# Reading a minibinder interface on an SseB domain protein

The target is SseB protein N-terminal domain-containing protein.

Target sequence: MNQNKFDMDEKMLSLEQEIKIKEKALKLKEEKKLRKICPMVVFGDTANGEKEIYVAYMSEPSFPQFSKFMAASKKDEVIAMRTLARDCFVDGDKELVDDESLFLFGLMGQLSELITTRQSVLVNL

Starting minibinder: SENYTAEDALASADETRAKLASLKEQIDAAEPGGAEWNALRPGYRIVSTFLKLLKKFIKKRRGIDA

Predicted starting complex, target first:
């Protein structure tokens, strides 16, 4: 009857993959003296000869890098986001920033996770 | 580098919201799964993603600029 059984729609890292990624992220953070390293993973299409996973180790954008992003956005939103991704790329699989498909359908949607926010409140005494 | 203020980013966000609303209106008017619907959705995704990133930056800037 139904001969095409699909795997789960949701792909997951193995425990071994997660440990290796976290270990490399911590090493890069220390070596580069960064406050934070954000590892970002995109699953490849192995049926078409792509890797099982692609990993970009990303830094948080600086204000000058965001200023560059804003200037580029006057021309094109994709160009701006790709520029930001390249500027924040510390190590990993360069295809995530260089290959159009892996960027547009992989890394781009995760870029907002590079930005941390802090809450503040004014205390009236 | 250029001096970008919270006002510059807010203006960009307002413009982006208008663009996104226009795209959503066109998508909602198009036949689901049709040619127009499929042609509009990549642009909607790009603009939506850009807006999300811009909002995060605005929030971070306000948290730094007292």
């Amino acid at each position: 009857m139904n001969q095409n059984k699909f795997d789960m729609d949701e792909k997951m890292l193995s425990l071994e993959q997660e440990i290796k990624i976290k270990e490399k992220a911590l090493k890069l953070k220390e070596e580069k003296k960064l406050r934070k390293i954000c590892p970002m993973v995109v699953f490849g299409d192995t049926a078409n000869g792509e890797k099982e996973i692609y990993v970009a180790y990303m830094s948080e954008p600086s204000f000058p890098q965001f200023s560059k992003f804003m200037a580029a956005s006057k021309k094109d939103e994709v160009i701006a986001m790709r520029t930001l991704a390249r500027d924040c790329f510390v190590d990993g699989d360069k295809e995530l920033v260089d290959d159009e498909s892996l960027f547009l359908f992989g890394l781009m949607g995760q870029l907002s996770e590079l930005i941390t926010t802090r809450q503040s409140v004014l205390v009236n005494l | 580098s250029e001096n970008y203020t919270a006002e510059d980013a807010l203006a960009s966000a307002d413009e982006t919201r208008a663009k996104l609303a226009s795209l959503k209106e066109q998508i909602d008017a198009a036949e689901p799964g049709g040619a127009e619907w499929n042609a509009l959705r990549p642009g909607y995704r790009i603009v939506s993603t850009f807006l999300k990133l811009l909002k995060k930056f605005i929030k971070k800037r306000r948290g730094i600029d007292a």

All structures and outcomes described here are computed predictions, not measurements.

## 1. T49->Y/L54->Y

What happens when two tyrosines enter the binder's second helix together? The modelled interface deteriorates sharply against the starting design, which remains the template, the best design so far and the basis for the next. Binder T49 rests against target M81 and M108, and binder L54 against target M70. With both tyrosines, the binder cannot be placed reliably. The rings may be too bulky beside these methionines, but neither can be blamed alone.

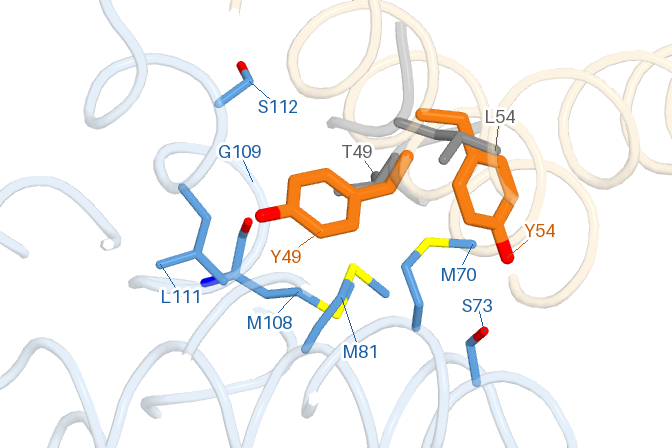
T49->Y/L54->Y laid onto the template's pose, with old side chains gray, new ones orange and target residues, including M70, M81 and M108, blue. These views use one predicted model apiece and draw its polar contacts as dashes; the text goes by what most predictions agree on, which may be fewer bonds.

## 2. K59->L

Can leucine replace a lysine near the end of helix 2? Computed binding drops steeply. In the template, binder K59 lies against T117 in a target loop, while the leucine design has no dependable pose. Lysine's flexible, water-friendly side chain may suit this spot better, though so modest a contact hardly explains so large a loss.

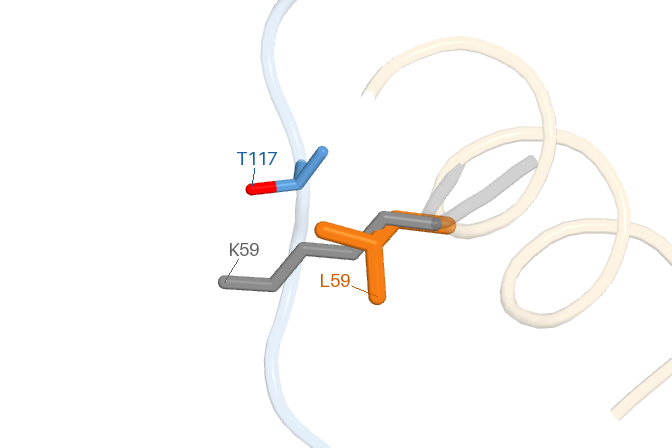
K59->L overlaid on the template's pose beside target T117.

## 3. K52->Y

How does tyrosine fare at position 52 of helix 2? It is expected to reduce affinity. Both lysine and tyrosine lean on target S112, so the local contact survives. Further along the helix, however, binder F57 loses touch with target F63, which suggests that making room for the ring disturbs packing elsewhere.

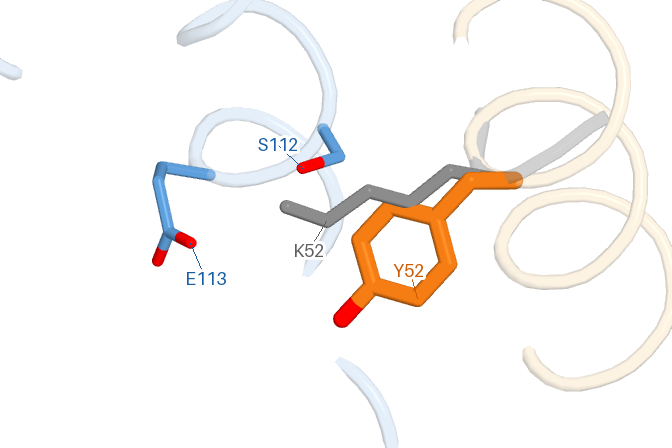
K52->Y with target S112 and E113.

## 4. K60->I

What if K60, late in helix 2, becomes isoleucine? The modelled interface deteriorates. The lysine forms a salt bridge with target E60, hydrogen-bonds to the backbone of target T116 and lies along target I115. Isoleucine instead meets target F63, F66 and T117. Binder P42 also gains target F105, and binder I46 gains target L104 and M108. The added packing apparently does not make up for what the lysine provides.

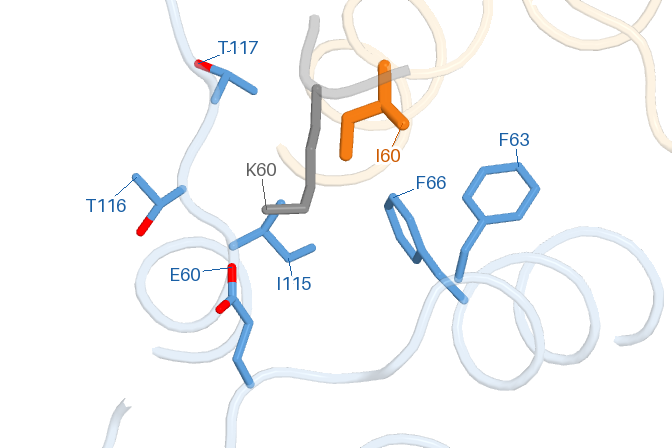
K60->I among target E60, F63, F66, I115, T116 and T117.

## 5. K19->Y

Over on helix 1, what does tyrosine do in place of K19? Predicted binding falls a long way. Binder K19 pairs with the negative charge of target E77, and the tyrosine design yields no trustworthy arrangement of the complex. A neutral ring cannot form a salt bridge, so losing that pair is a plausible cause.

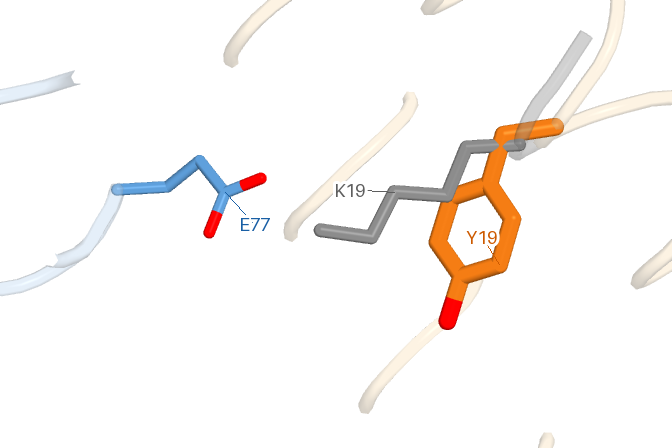
K19->Y superimposed on the template's pose near target E77.

## 6. K60->Y

Does position 60 take tyrosine differently from isoleucine? Computed binding goes down here too. The ring keeps the contact with target I115, but the salt bridge to target E60 and the hydrogen bond to target T116 disappear. Both replacements forfeit these polar links, which points to a useful role for lysine's charged tip in this template.

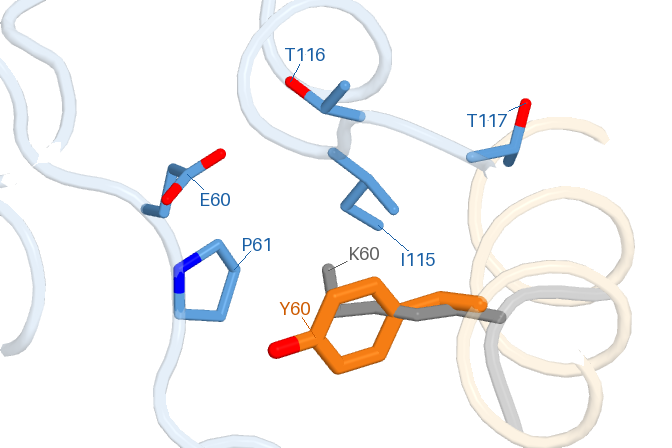
K60->Y with target E60, P61, I115, T116 and T117.

## 7. F57->M

What comes of exchanging F57 in helix 2 for methionine? The modelled interface is essentially as good as before, and the template keeps its phenylalanine. The ring touches target F63 and F66, whereas methionine reaches target F66, F69 and I115. A sizeable, flexible hydrophobic chain seems able to fill this nonpolar patch about as well as an aromatic one.

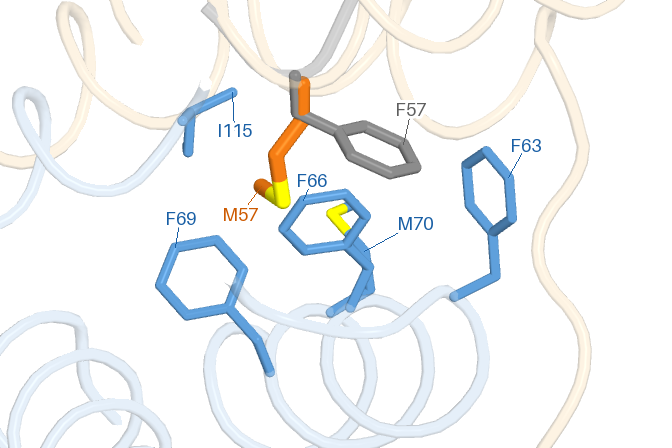
F57->M among target F63, F66, F69, M70 and I115.

## 8. R62->F

And if R62, at the end of helix 2, becomes phenylalanine? The modelled interface improves greatly, and this design becomes the template. Neither side chain holds a steady contact with the target, so direct packing does not explain the gain. The difference appears at binder F57, which leaves target F63 and picks up target P61, F69 and L84. The substitution may help the helix settle so that F57 sits more snugly.

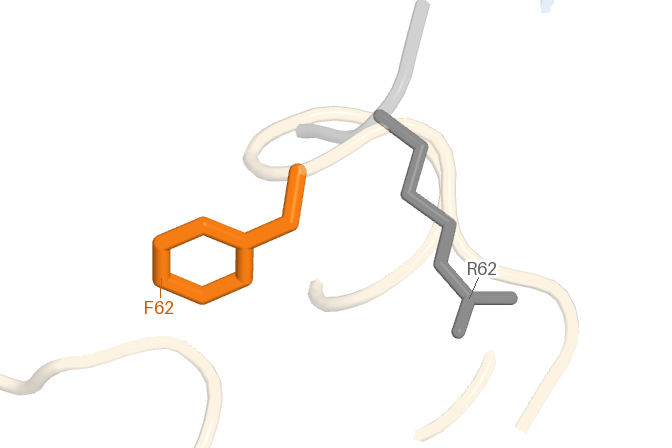
R62->F, with no target residue near enough to be drawn.

## 9. R45->W/R61->K

What follows when two arginines of helix 2 change at once, to tryptophan and lysine? The pair is expected to reduce affinity substantially. Binder R45 donates a hydrogen bond to the backbone of target L104, which tryptophan trades for packing against target L104 and M108. Binder R61 lies across target F63 and F66, while lysine reaches only F63. Either loss could matter, and this design cannot separate them.

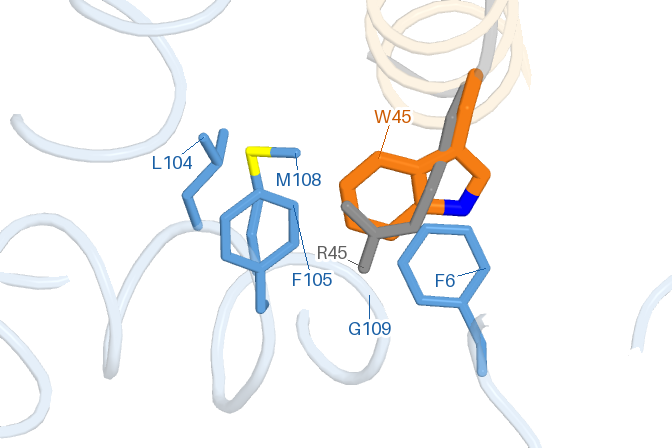
R45->W with target residues including L104, F105 and M108.

## 10. K52->P

How does helix 2 respond to proline at position 52? Computed binding goes down sharply. The position loses its hold on target S112, and binder K60 loses its salt bridge with target E60. Proline lacks the backbone NH that a helix uses for hydrogen bonding, so a distorted helix could account for both the local and the distant loss.

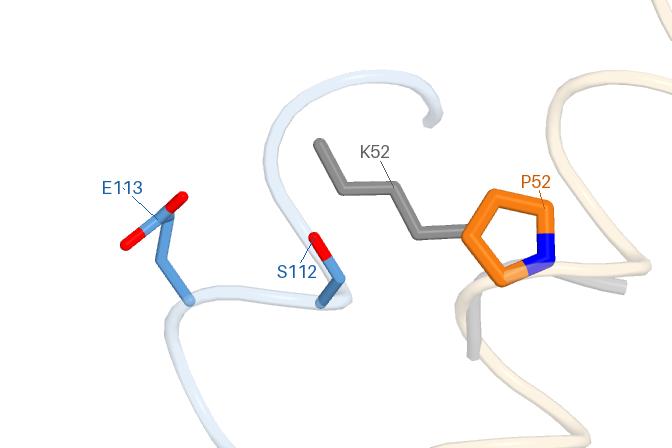
K52->P beside target S112 and E113.

## 11. K60->Y

With F62 now in the template, how does tyrosine at position 60 fare? Once again the modelled interface deteriorates. Tyrosine touches target F63 and I115 and removes a positive charge from near target R35, but gives up the links to target E60 and T116. Binder F57 also slips away from target P61, F69 and L84. Any relief from charge repulsion seems too small to cover these losses.

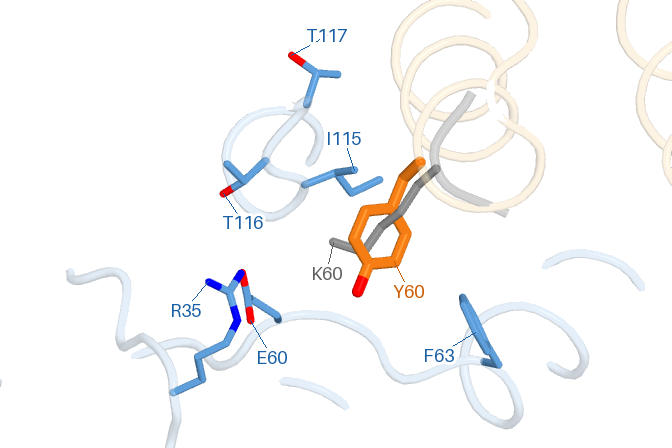
K60->Y with target residues including R35, E60, F63 and I115.

## 12. K52->N/L53->E

What do asparagine and glutamate do side by side in helix 2? They are expected to cut affinity severely. Binder K52 touches target S112, and binder L53 nestles among target F69, M81, L84, L111, S112 and I115. After the substitutions, no convincing binding pose emerges. Burying a carboxylate in that largely hydrophobic pocket is probably costly, although the asparagine may contribute as well.

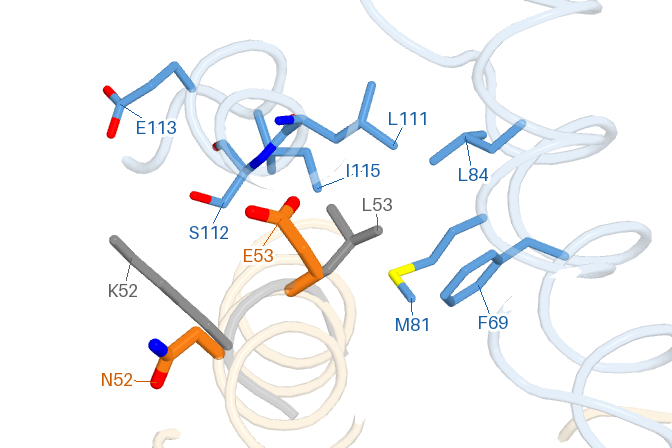
K52->N/L53->E laid onto the template's pose, with target residues including F69, M81, L84, L111 and S112.

## 13. K56->I

Can isoleucine do the job of K56 in helix 2? Predicted binding drops heavily. Both residues lie against target S112 and I115, but only lysine hydrogen-bonds to the backbone of S112. Binder L53 also loses contact with target L84. The lysine may act as a tether that keeps its neighbour seated, a role that a hydrocarbon side chain would struggle to fill.

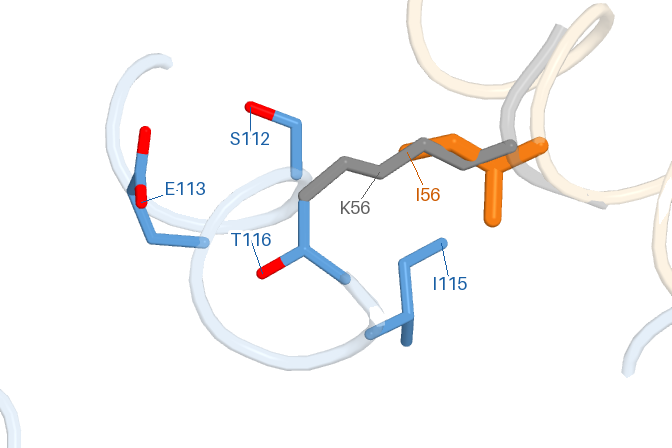
K56->I with target S112, E113, I115 and T116.

## 14. F57->S

What about serine at position 57? The modelled interface deteriorates drastically. In the template, binder F57 is surrounded by target P61, F66, F69, L84 and I115, and with serine the binder's placement becomes uncertain. Since methionine is tolerated in design 7, the likely requirement is hydrophobic bulk, which a small polar residue cannot supply.

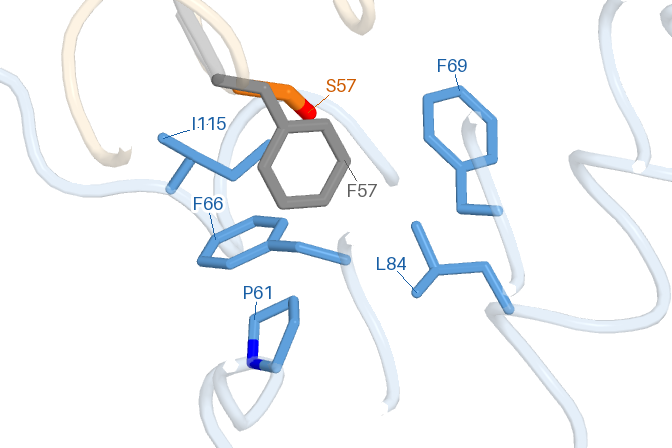
F57->S among target P61, F66, F69, L84 and I115.

## 15. I46->T/L53->Y

How does helix 2 do with threonine at 46 and tyrosine at 53? Computed binding plunges. Binder I46 normally covers target V78, and binder L53 fills the pocket around target F69 and L111, but this design has no reliable pose to inspect. Threonine offers less nonpolar surface and tyrosine may overfill the pocket, so either or both could be responsible.

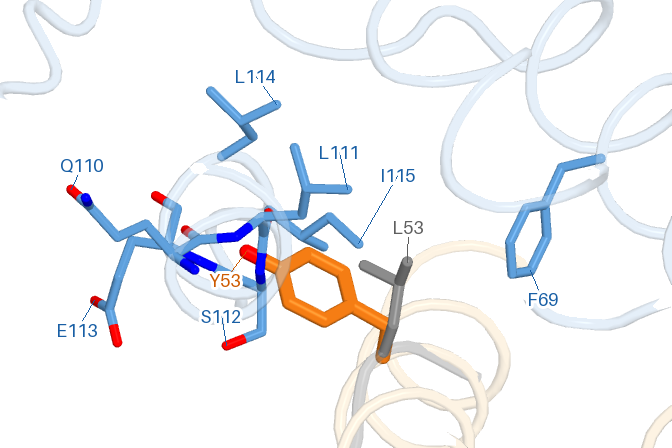
L53->Y overlaid on the template's pose, with target residues including F69, L111, S112 and I115.

## 16. L53->F

What if position 53 alone changes, to phenylalanine? This is expected to reduce affinity greatly. Leucine's fit against target F69, M81, L84 and their neighbours gives way to a complex that cannot be modelled with confidence. Phenylalanine is also hydrophobic, so size and shape probably matter here as well as polarity, a reading consistent with the glutamate and tyrosine designs.

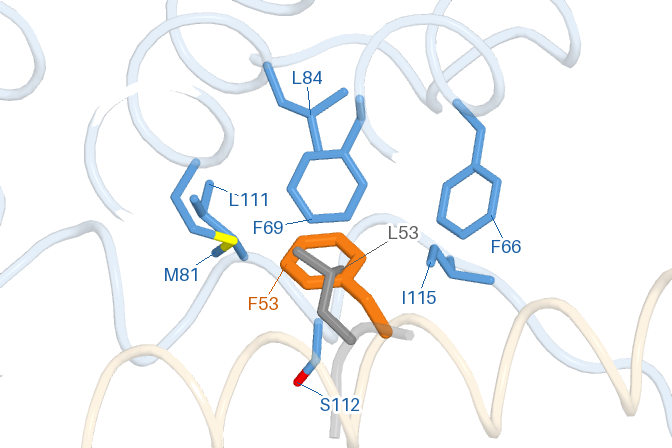
L53->F with target residues including F66, F69, M81, L84 and L111.

## 17. S12->K/G43->K

What is the effect of adding one lysine to each helix? Computed binding goes up, and both substitutions join the template. On helix 1, binder S12 only grazes target M70, whereas K12 stretches along target M70 and S73 and hydrogen-bonds to the backbone of S73. On helix 2, position 43 has no lasting target contact before or after. The new contacts are a tempting explanation, but replacing glycine could also steady the helix, so the credit stays with the pair.

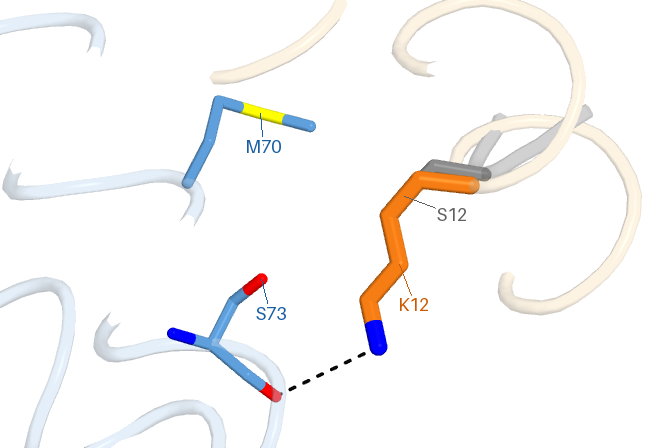
S12->K beside target M70 and S73.

## 18. K56->R

Does it matter whether position 56 holds lysine or arginine? Predicted binding stays about level, and the template retains lysine. Both side chains lie against target S112 and I115 and hydrogen-bond to their backbones. Set beside the isoleucine result, this suggests that the position needs a long, positively charged hydrogen-bond donor, and that either will serve.

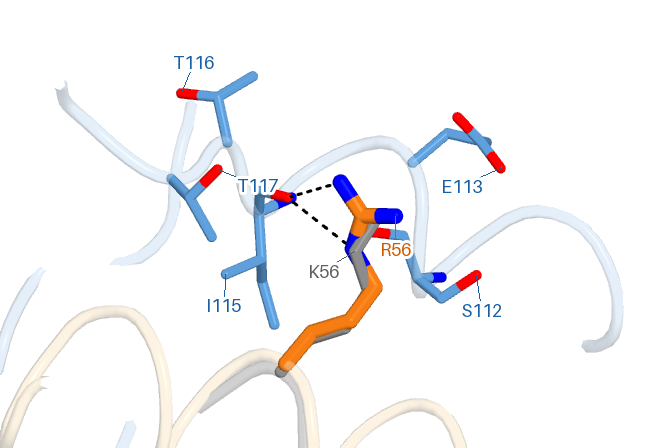
K56->R with target S112, E113, I115, T116 and T117.

## 19. R61->F

How does phenylalanine behave in place of R61, near the end of helix 2? The modelled interface improves, and the substitution is kept. Arginine touches only target F63 in this template, while the ring meets target S62, F63 and F66. Binder F62 gains target F63, and binder V47 gains target E77. In exchange, binder L54 leaves target M70 and binder K60 loses its salt bridge with target E60. Aromatic packing on this phenylalanine-rich surface appears to outweigh those costs.

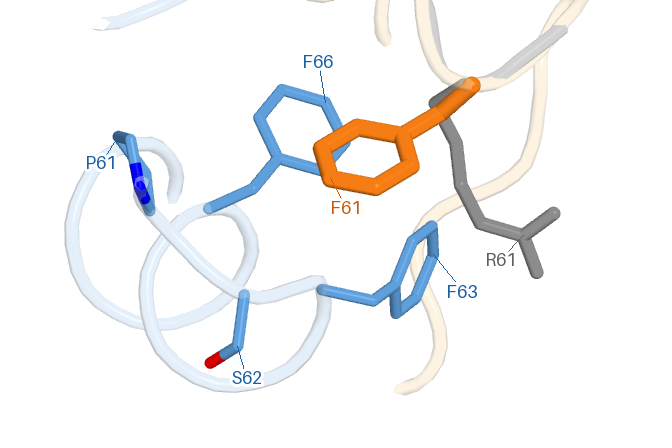
R61->F with target P61, S62, F63 and F66.

## What the predictions favor

The best design overall carries S12->K/G43->K/R61->F/R62->F. Its interface is confidently predicted, and its computed binding is far better than that of the starting design.

Its sequence: SENYTAEDALAKADETRAKLASLKEQIDAAEPGGAEWNALRPKYRIVSTFLKLLKKFIKKFFGIDA

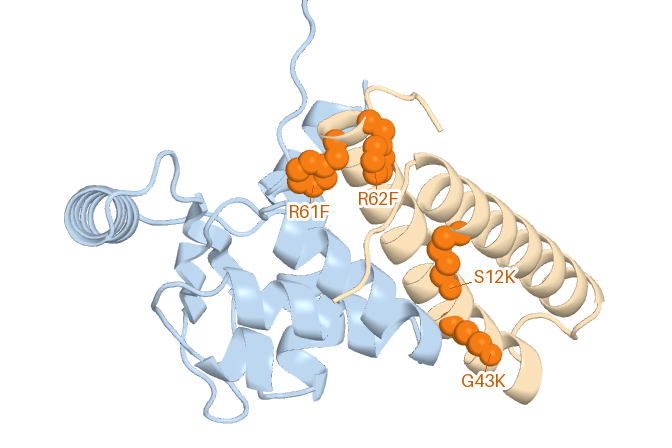
The whole final complex, with the target pale blue, the binder pale orange and side chains that differ from the start as orange spheres.

The predictions favor a hydrophobic face on binder helix 2, centred on L53 and F57, both of which contact target F69, L84 and I115. Position 53 does best with leucine among the residues tried. Position 57 needs a large nonpolar side chain, with methionine matching phenylalanine in the starting design. Binder I46, T49 and F50 extend this face over target V78, M81 and M108, although none is tested alone. At the helix's end, phenylalanines are favored at 61 and 62, where both finish against target F63 and F66.

Around that core, the models prefer long, positively charged binder residues: lysine at 19 for target E77, lysine or arginine at 56 for the backbone of target S112 and I115, and lysines at 12 and 43 taken as a pair. Lysine also outperforms the replacements tried at 52, 59 and 60, even though the salt bridge from 60 is absent in the best design.

The predictions argue against proline within helix 2, a ring or probably a negative charge at 53, a small polar residue at 57, and the pairs T49->Y/L54->Y and R45->W/R61->K. They also disfavor trading the binder's lysines at 19, 52, 56, 59 and 60 for hydrophobic or aromatic side chains, even where the trade adds packing.